# Designing a nanobody against a phage gp6-like head-tail connector protein

The target is a phage gp6-like head-tail connector protein from Bacillota.

Target sequence: MLTIEEVKQYLHLDSDAEDDYLRILILLAGEMCENYTRLAMPDELPESYKQAMLVCIGYFFEQRDGTKNGVPSIFYTLLRPYRKAAF

Starting nanobody, numbered sequentially along the chain: EVQLQASGGGLVQAGGSLRLSCAASGSNFVVQTMAWYRQSPGKERELVAKSKGAEITYADSVKGRFTISNDAAKNTVDLQMNSLKPEDTAVYYCNAIAVLLGGRPLSRGDVWGQGTQVTVSS

All structures and rankings here come from computed predictions, with no affinities measured.

## The loops around binder Gly53 and Leu101

Problem: How does the starting nanobody respond to Gly26→Ala + Phe29→Arg + Gly53→Val, in CDR1 and CDR2?

Solution: The design ranks far worse. Originally, the backbones of binder Gly26 and Gly53 hydrogen-bond to target Asn69 and Asn35 respectively, while binder Phe29 only grazes Asn69. The variant cannot be placed reliably on the target. Crowding where the glycines sat is plausible, but no single substitution can be blamed.

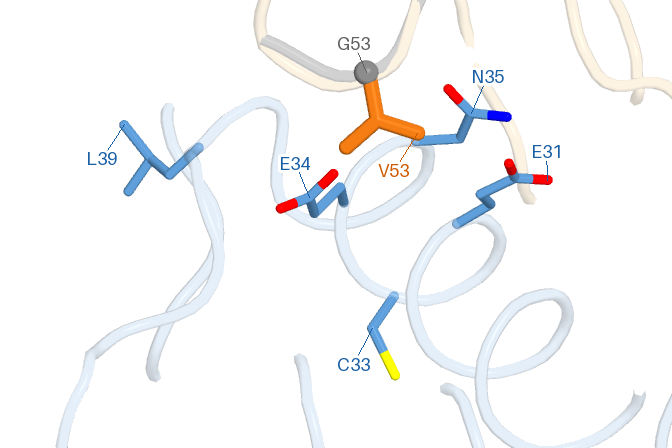
Gly53→Val overlaid on the starting pose near target Glu34, Asn35 and Leu39, with the old residue gray, the new one orange and target residues blue. Dashes in these pictures mark polar contacts in a single prediction; the text follows the consensus of the predictions, so the two can differ.

Problem: What happens with Val30→Met + Gly53→Ser + Leu101→Met, one substitution in each CDR?

Solution: Computed binding goes down sharply. In the incumbent, the best design so far, Val30 rests against target Met32 and Phe60, and binder Leu101 also meets Phe60. Methionine is hydrophobic too, but longer and more flexible. It may fit this patch poorly, or serine may disturb the bond to target Asn35. No trustworthy pose emerges to tell these apart.

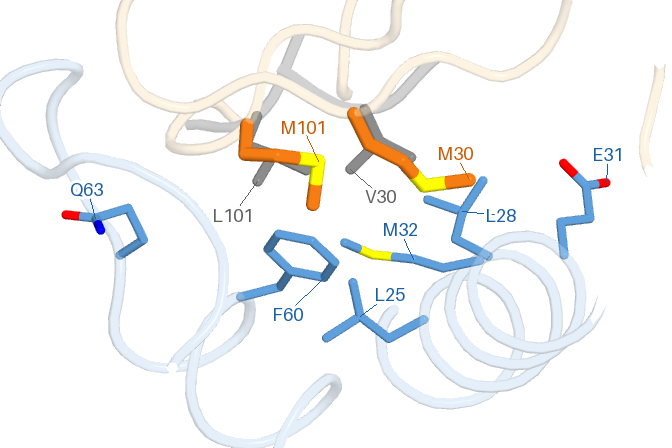
Val30→Met + Leu101→Met near target Leu28, Met32 and Phe60.

Problem: How does Asn28→Gly + Leu101→Phe, in CDR1 and CDR3, compare with the incumbent?

Solution: It ranks much lower. Binder Asn28 originally lies against target Gly66, and binder Leu101 against target Phe60, but the variant's contacts are uncertain. A rigid ring may be too bulky for the leucine's place, although this pair cannot separate that effect from the loss of the asparagine side chain.

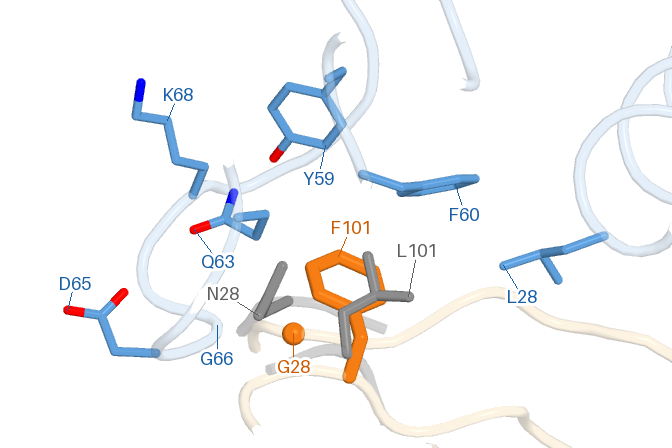
Asn28→Gly + Leu101→Phe near target Tyr59, Phe60 and Gly66.

Problem: What does Gly26→Ser + Phe29→Arg + Gly53→Tyr do in CDR1 and CDR2?

Solution: By the model, this design is far less likely to bind. As in the first design, both glycines that bond to target Asn69 and Asn35 acquire side chains, and no dependable complex results. Both designs also carry Arg29, so the added charge remains a suspect alongside the added bulk.

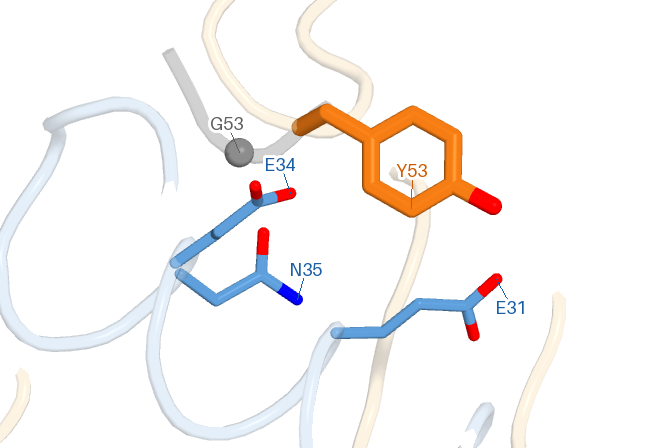
Gly53→Tyr overlaid on the starting pose near target Glu31, Glu34 and Asn35.

Problem: What is the effect of Gly53→Ala alone, in CDR2?

Solution: The design ranks worse. Alanine keeps the backbone hydrogen bond to target Asn35 and adds a contact with target Glu34, so the contacts do not explain the decline. Glycine may allow a backbone shape or close approach that even a methyl group hinders, which would fit every larger replacement tried here.

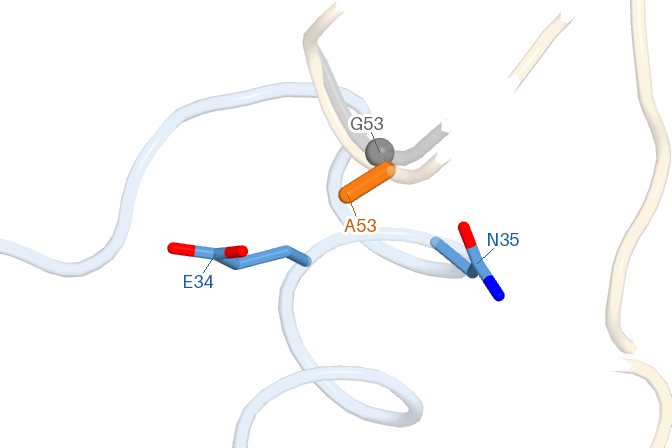
Gly53→Ala beside target Glu34 and Asn35.

Problem: Where does Ser27→Gly + Leu101→Trp, in CDR1 and CDR3, rank?

Solution: It ranks far below the incumbent. Binder Ser27 only skims the target loop from Thr67 to Asn69, whereas binder Leu101 sits against target Phe60. The model finds no convincing placement for the variant. Tryptophan may overfill the leucine's space, and glycine may also loosen CDR1.

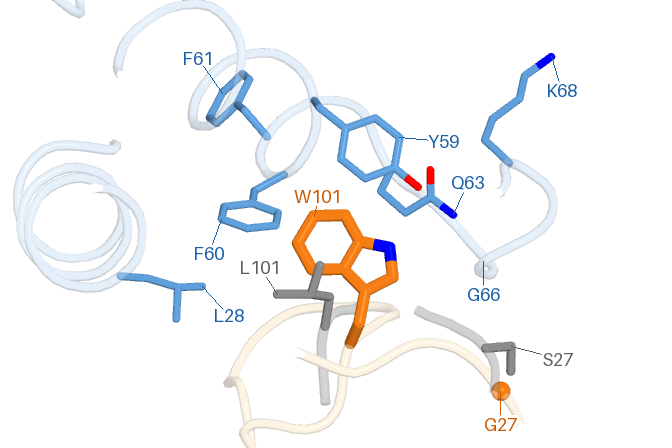
Ser27→Gly + Leu101→Trp near target Tyr59, Phe60, Gly66 and Lys68.

Problem: How does Lys52→Thr + Gly102→Trp fare, in CDR2 and CDR3?

Solution: Computed binding drops steeply, so the starting design remains the incumbent. Both original residues make only glancing contact, Lys52 with target Asn35 and Gly102 with target Gln63 and Arg64. Such light contacts do not explain why the variant lacks a reliable pose, though altered loop shape is one possibility.

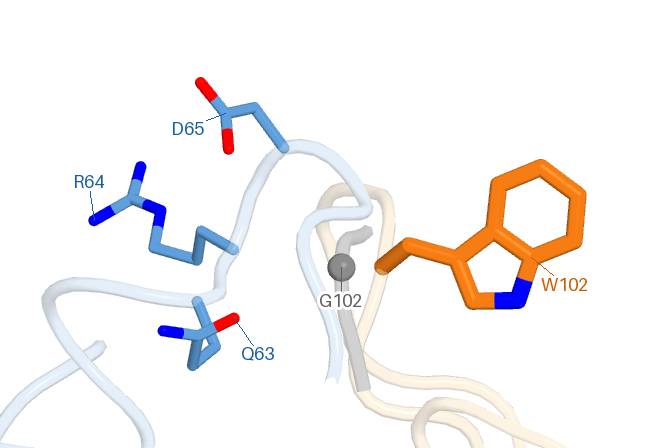
Gly102→Trp beside target Gln63, Arg64 and Asp65.

## The loops around binder positions 32 and 106

Problem: What follows from Gln32→Ser + Leu106→Phe + Gly109→Ala, in CDR1 and CDR3?

Solution: The design ranks far better and becomes the incumbent. Binder Ser32 keeps the glutamine's hydrogen bond to target Glu31 and its backbone bond to target Asn35. Where binder Leu106 met target Tyr21, phenylalanine lies against Leu25, Leu28, Phe60 and Gln63, a largely hydrophobic target patch that plausibly suits a broad ring. Binder position 109 has no lasting contact before or after.

Elsewhere, binder Ala54 reaches target Ala40, and binder Arg108 forms a salt bridge with target Glu31. All three substitutions carry forward, and the credit cannot be divided among them.

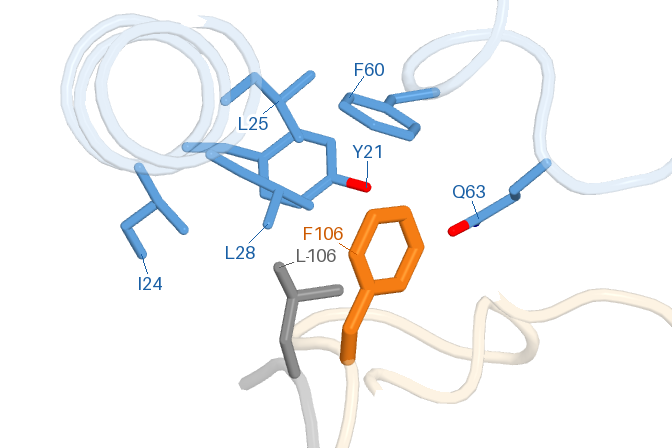
Leu106→Phe near target Tyr21, Leu25, Leu28, Phe60 and Gln63.

Problem: How does the new incumbent take Ser27→Gly + Ser32→Pro + Leu101→Thr, in CDR1 and CDR3?

Solution: The result ranks much worse, and its position on the target is unresolved. Binder Ser27 has no stable contact to lose, but Ser32 bonds to target Glu31 and Asn35, and proline lacks both its hydroxyl and its backbone NH. Threonine also offers less hydrophobic surface than leucine to target Tyr59 and Phe60. Either loss could contribute.

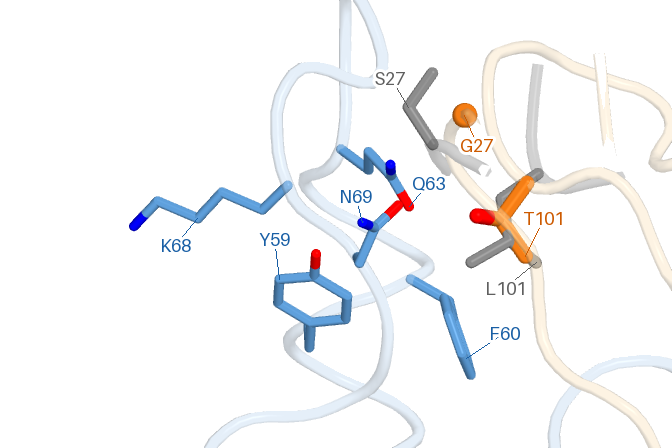
Ser27→Gly + Leu101→Thr near target Tyr59, Phe60 and Asn69.

Problem: What does Arg108→Thr do on its own in CDR3?

Solution: Computed binding goes down. The arginine forms a salt bridge with target Glu31, while the short, neutral threonine makes no persistent contact. Because this substitution stands alone, it suggests that the charge pair helps support the interface.

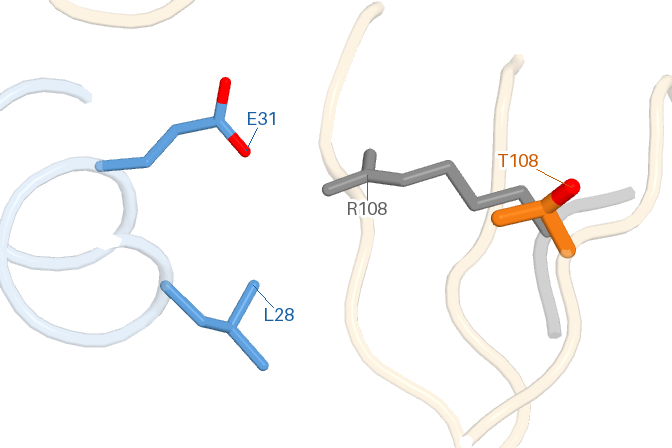
Arg108→Thr near target Leu28 and Glu31.

Problem: What comes of Val31→Ile + Gly53→Leu + Phe106→Trp, spread across the three CDRs?

Solution: The model rates this design much less likely to bind and gives it no credible pose. In the incumbent, Val31 and Gly53 both bond to target Asn35 through their backbones, and binder Phe106 covers the patch around target Leu28. Every substitution adds bulk, so crowding is a reasonable inference, though its location is unknown.

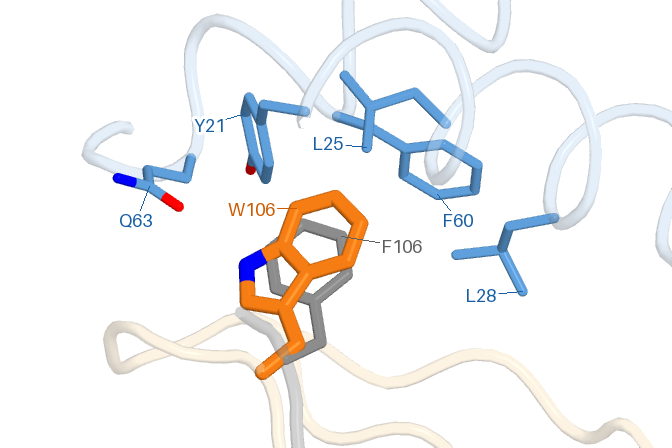
Phe106→Trp overlaid on the incumbent's pose near target Leu25, Leu28 and Phe60.

## Binder positions 33 and 54 and the middle of CDR3

Problem: How does Thr33→Ser in CDR1 affect the ranking?

Solution: The ranking is essentially unchanged, and the incumbent stays. Neither residue holds a regular contact with the target, so the threonine's extra methyl group appears dispensable.

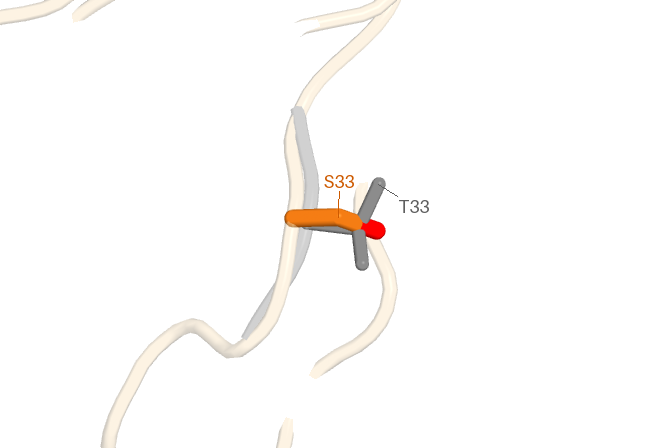
Thr33→Ser, with no target residue close enough to be drawn.

Problem: What happens with Ala54→Ser + Gly103→Asp, in CDR2 and CDR3?

Solution: This design ranks lower. Binder Ser54 retains the alanine's contact with target Leu39 but loses Ala40. Binder Gly103 brushes target Tyr21 and Gln63, whereas aspartate finds no steady partner. The neighboring salt bridge from binder Arg104 to target Glu18 also disappears, perhaps disturbed by the new negative charge. Either substitution could be responsible for the decline.

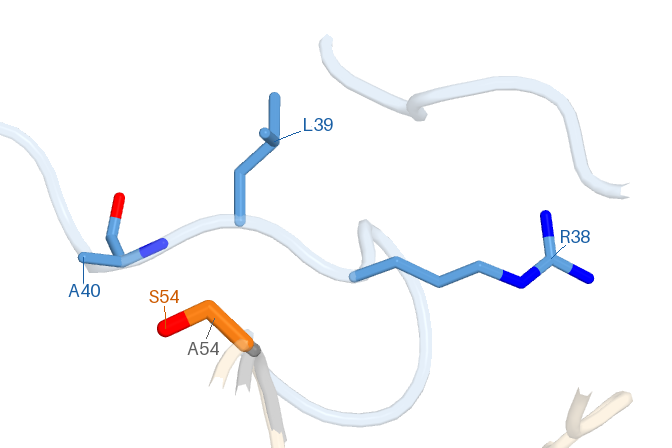
Ala54→Ser beside target Arg38, Leu39 and Ala40.

Problem: Where does Arg104→Tyr, alone in CDR3, leave the design?

Solution: It is less likely to bind, by the model. Arginine pairs with target Glu18, leans on Tyr21 and hydrogen-bonds to the backbone of Phe61. Tyrosine keeps target Tyr21 and adds Ile24, but gives up both polar links. Binder Phe106 trades target Phe60 for Ile24, while binder Ala54 and Leu101 lose target Ala40 and Tyr59 respectively. Aromatic packing seems an inadequate replacement for arginine's charge and reach.

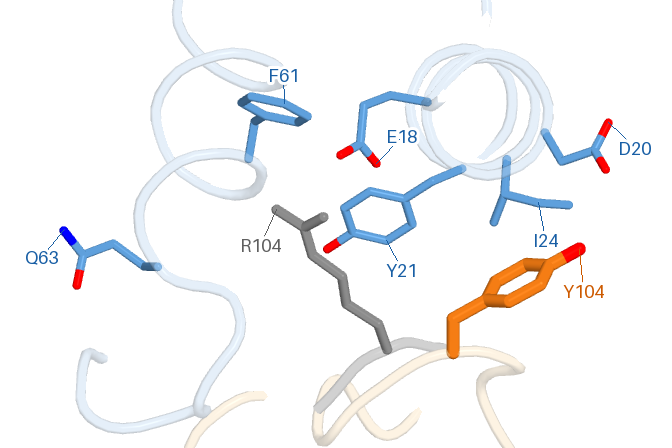
Arg104→Tyr near target Glu18, Tyr21, Ile24 and Phe61.

## The start of CDR1 and binder positions 103 and 104

Problem: What is the result of Ser27→Trp + Thr33→Ser, both in CDR1?

Solution: Computed binding goes up, and both substitutions join the incumbent. Binder Ser27 has no consistent contact, but tryptophan's large ring reaches target Asn69. The backbones of binder Gly26 and Asn28 gain hydrogen bonds to that same residue. Binder Val30 picks up target Leu28, while binder Phe106 loses target Gln63. Position 33 still has no steady partner, and its substitution alone is neutral, so tryptophan probably accounts for the gain.

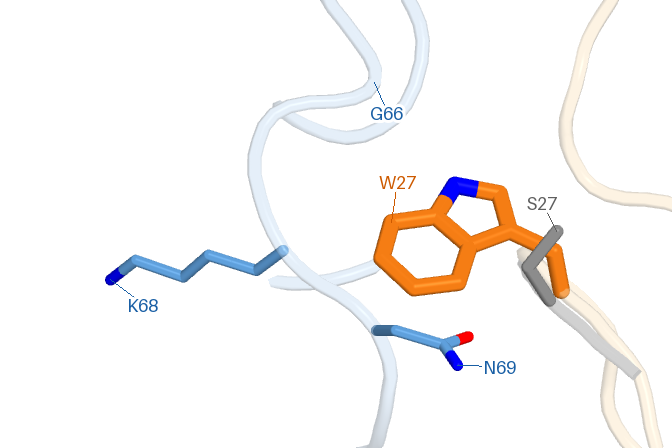
Ser27→Trp near target Gly66, Lys68 and Asn69.

Problem: How does this incumbent respond to Asn28→Gly in CDR1?

Solution: The design ranks higher and takes over as incumbent. Glycine keeps the backbone bond to target Asn69. Next door, the backbone of binder Phe29 gains hydrogen bonds to Asn69 and to the backbone of target Gly70, which binder Val30 now touches too. In exchange, binder Gly26 loses its bond to Asn69, and binder Val30 and Leu101 lose target Leu28 and Tyr59 respectively.

Glycine's freedom may let CDR1 settle along the target loop. The same substitution ranks far worse when paired with Leu101→Phe in the starting design, which points to that phenylalanine or to the different surrounding sequence.

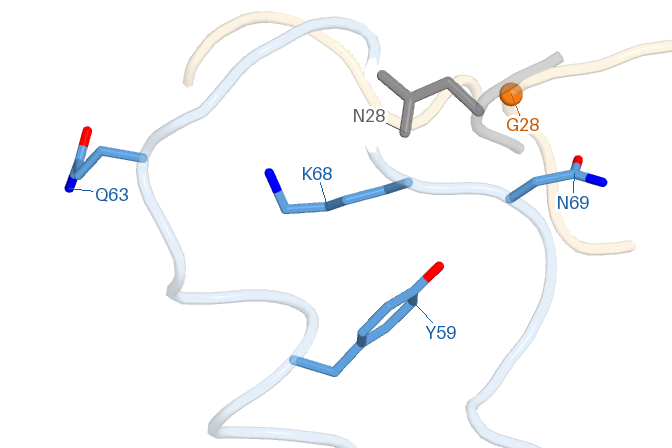
Asn28→Gly near target Tyr59, Gln63, Lys68 and Asn69.

Problem: What does Gly103→Gln + Arg104→Ser do in CDR3?

Solution: The design ranks far worse and is not kept. Binder Gly103 lightly touches target Tyr21 and Asp65, and binder Arg104 engages target Glu18 and Tyr21. Neither replacement holds a contact. CDR1 also rearranges: Phe29 loses both hydrogen bonds and Val30 trades target Gly70 for Leu28, although binder Gly26 regains target Asn69 and binder Trp27 meets target Gly66. Losing the salt bridge probably matters, as with Arg104→Tyr, but glutamine may contribute too.

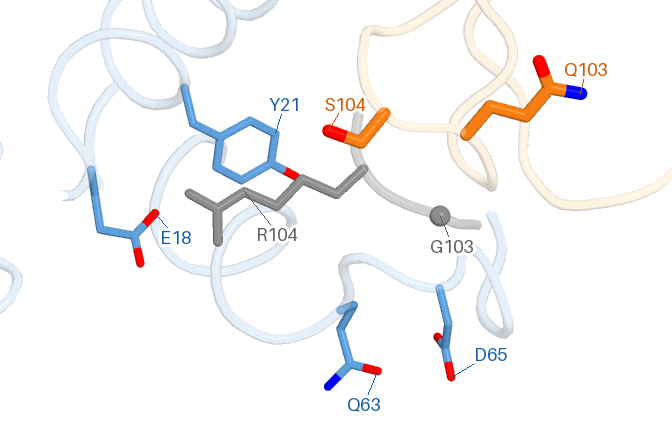
Gly103→Gln + Arg104→Ser near target Glu18, Tyr21, Gln63 and Asp65.

## The whole interface

The best design overall carries Ser27→Trp + Asn28→Gly + Gln32→Ser + Thr33→Ser + Leu106→Phe + Gly109→Ala. It ranks far better than the start, and its interface is predicted with confidence.

Final sequence: EVQLQASGGGLVQAGGSLRLSCAASGWGFVVSSMAWYRQSPGKERELVAKSKGAEITYADSVKGRFTISNDAAKNTVDLQMNSLKPEDTAVYYCNAIAVLLGGRPFSRADVWGQGTQVTVSS

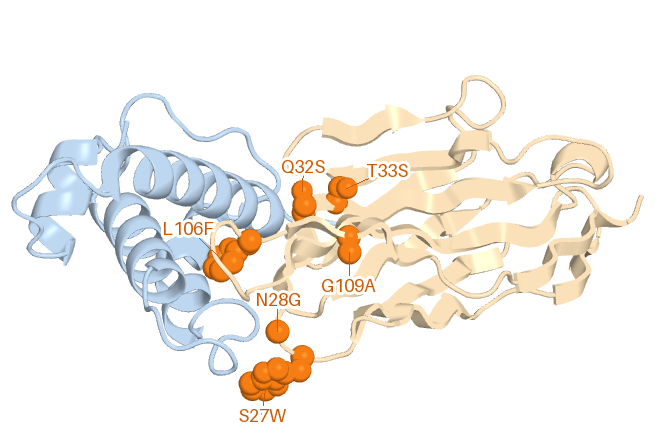
The final complex, with the target pale blue, the binder pale orange and the side chains that differ from the start as orange spheres.

The predictions favor a hydrophobic center, with binder Val30, Val99, Leu101 and Phe106 covering target Leu28, Met32 and Phe60. Beside it, they favor long, positive side chains at binder positions 104 and 108, paired with target Glu18 and Glu31. In CDR1, they prefer a large aromatic at 27 followed by glycine at 28, with the backbone bonding to target Asn69 and Gly70.

Target Asn35 gathers backbone hydrogen bonds from binder Val31, Ser32 and Gly53. A small polar side chain suffices at 32, and glycine is preferred at 53. The framework also takes part, though no substitution tests it: binder Ser69 bonds to target Phe87, binder Asn70 to target Asn35 and Arg38, and binder Asp71 pairs with target Arg83, while binder Ala72 and Ala73 lie against target Tyr36.

The predictions argue most directly against adding a side chain at binder position 53 or removing either arginine. Every design that replaces binder Leu101 also ranks far lower, but always with other substitutions present, so the case for keeping that leucine is less certain.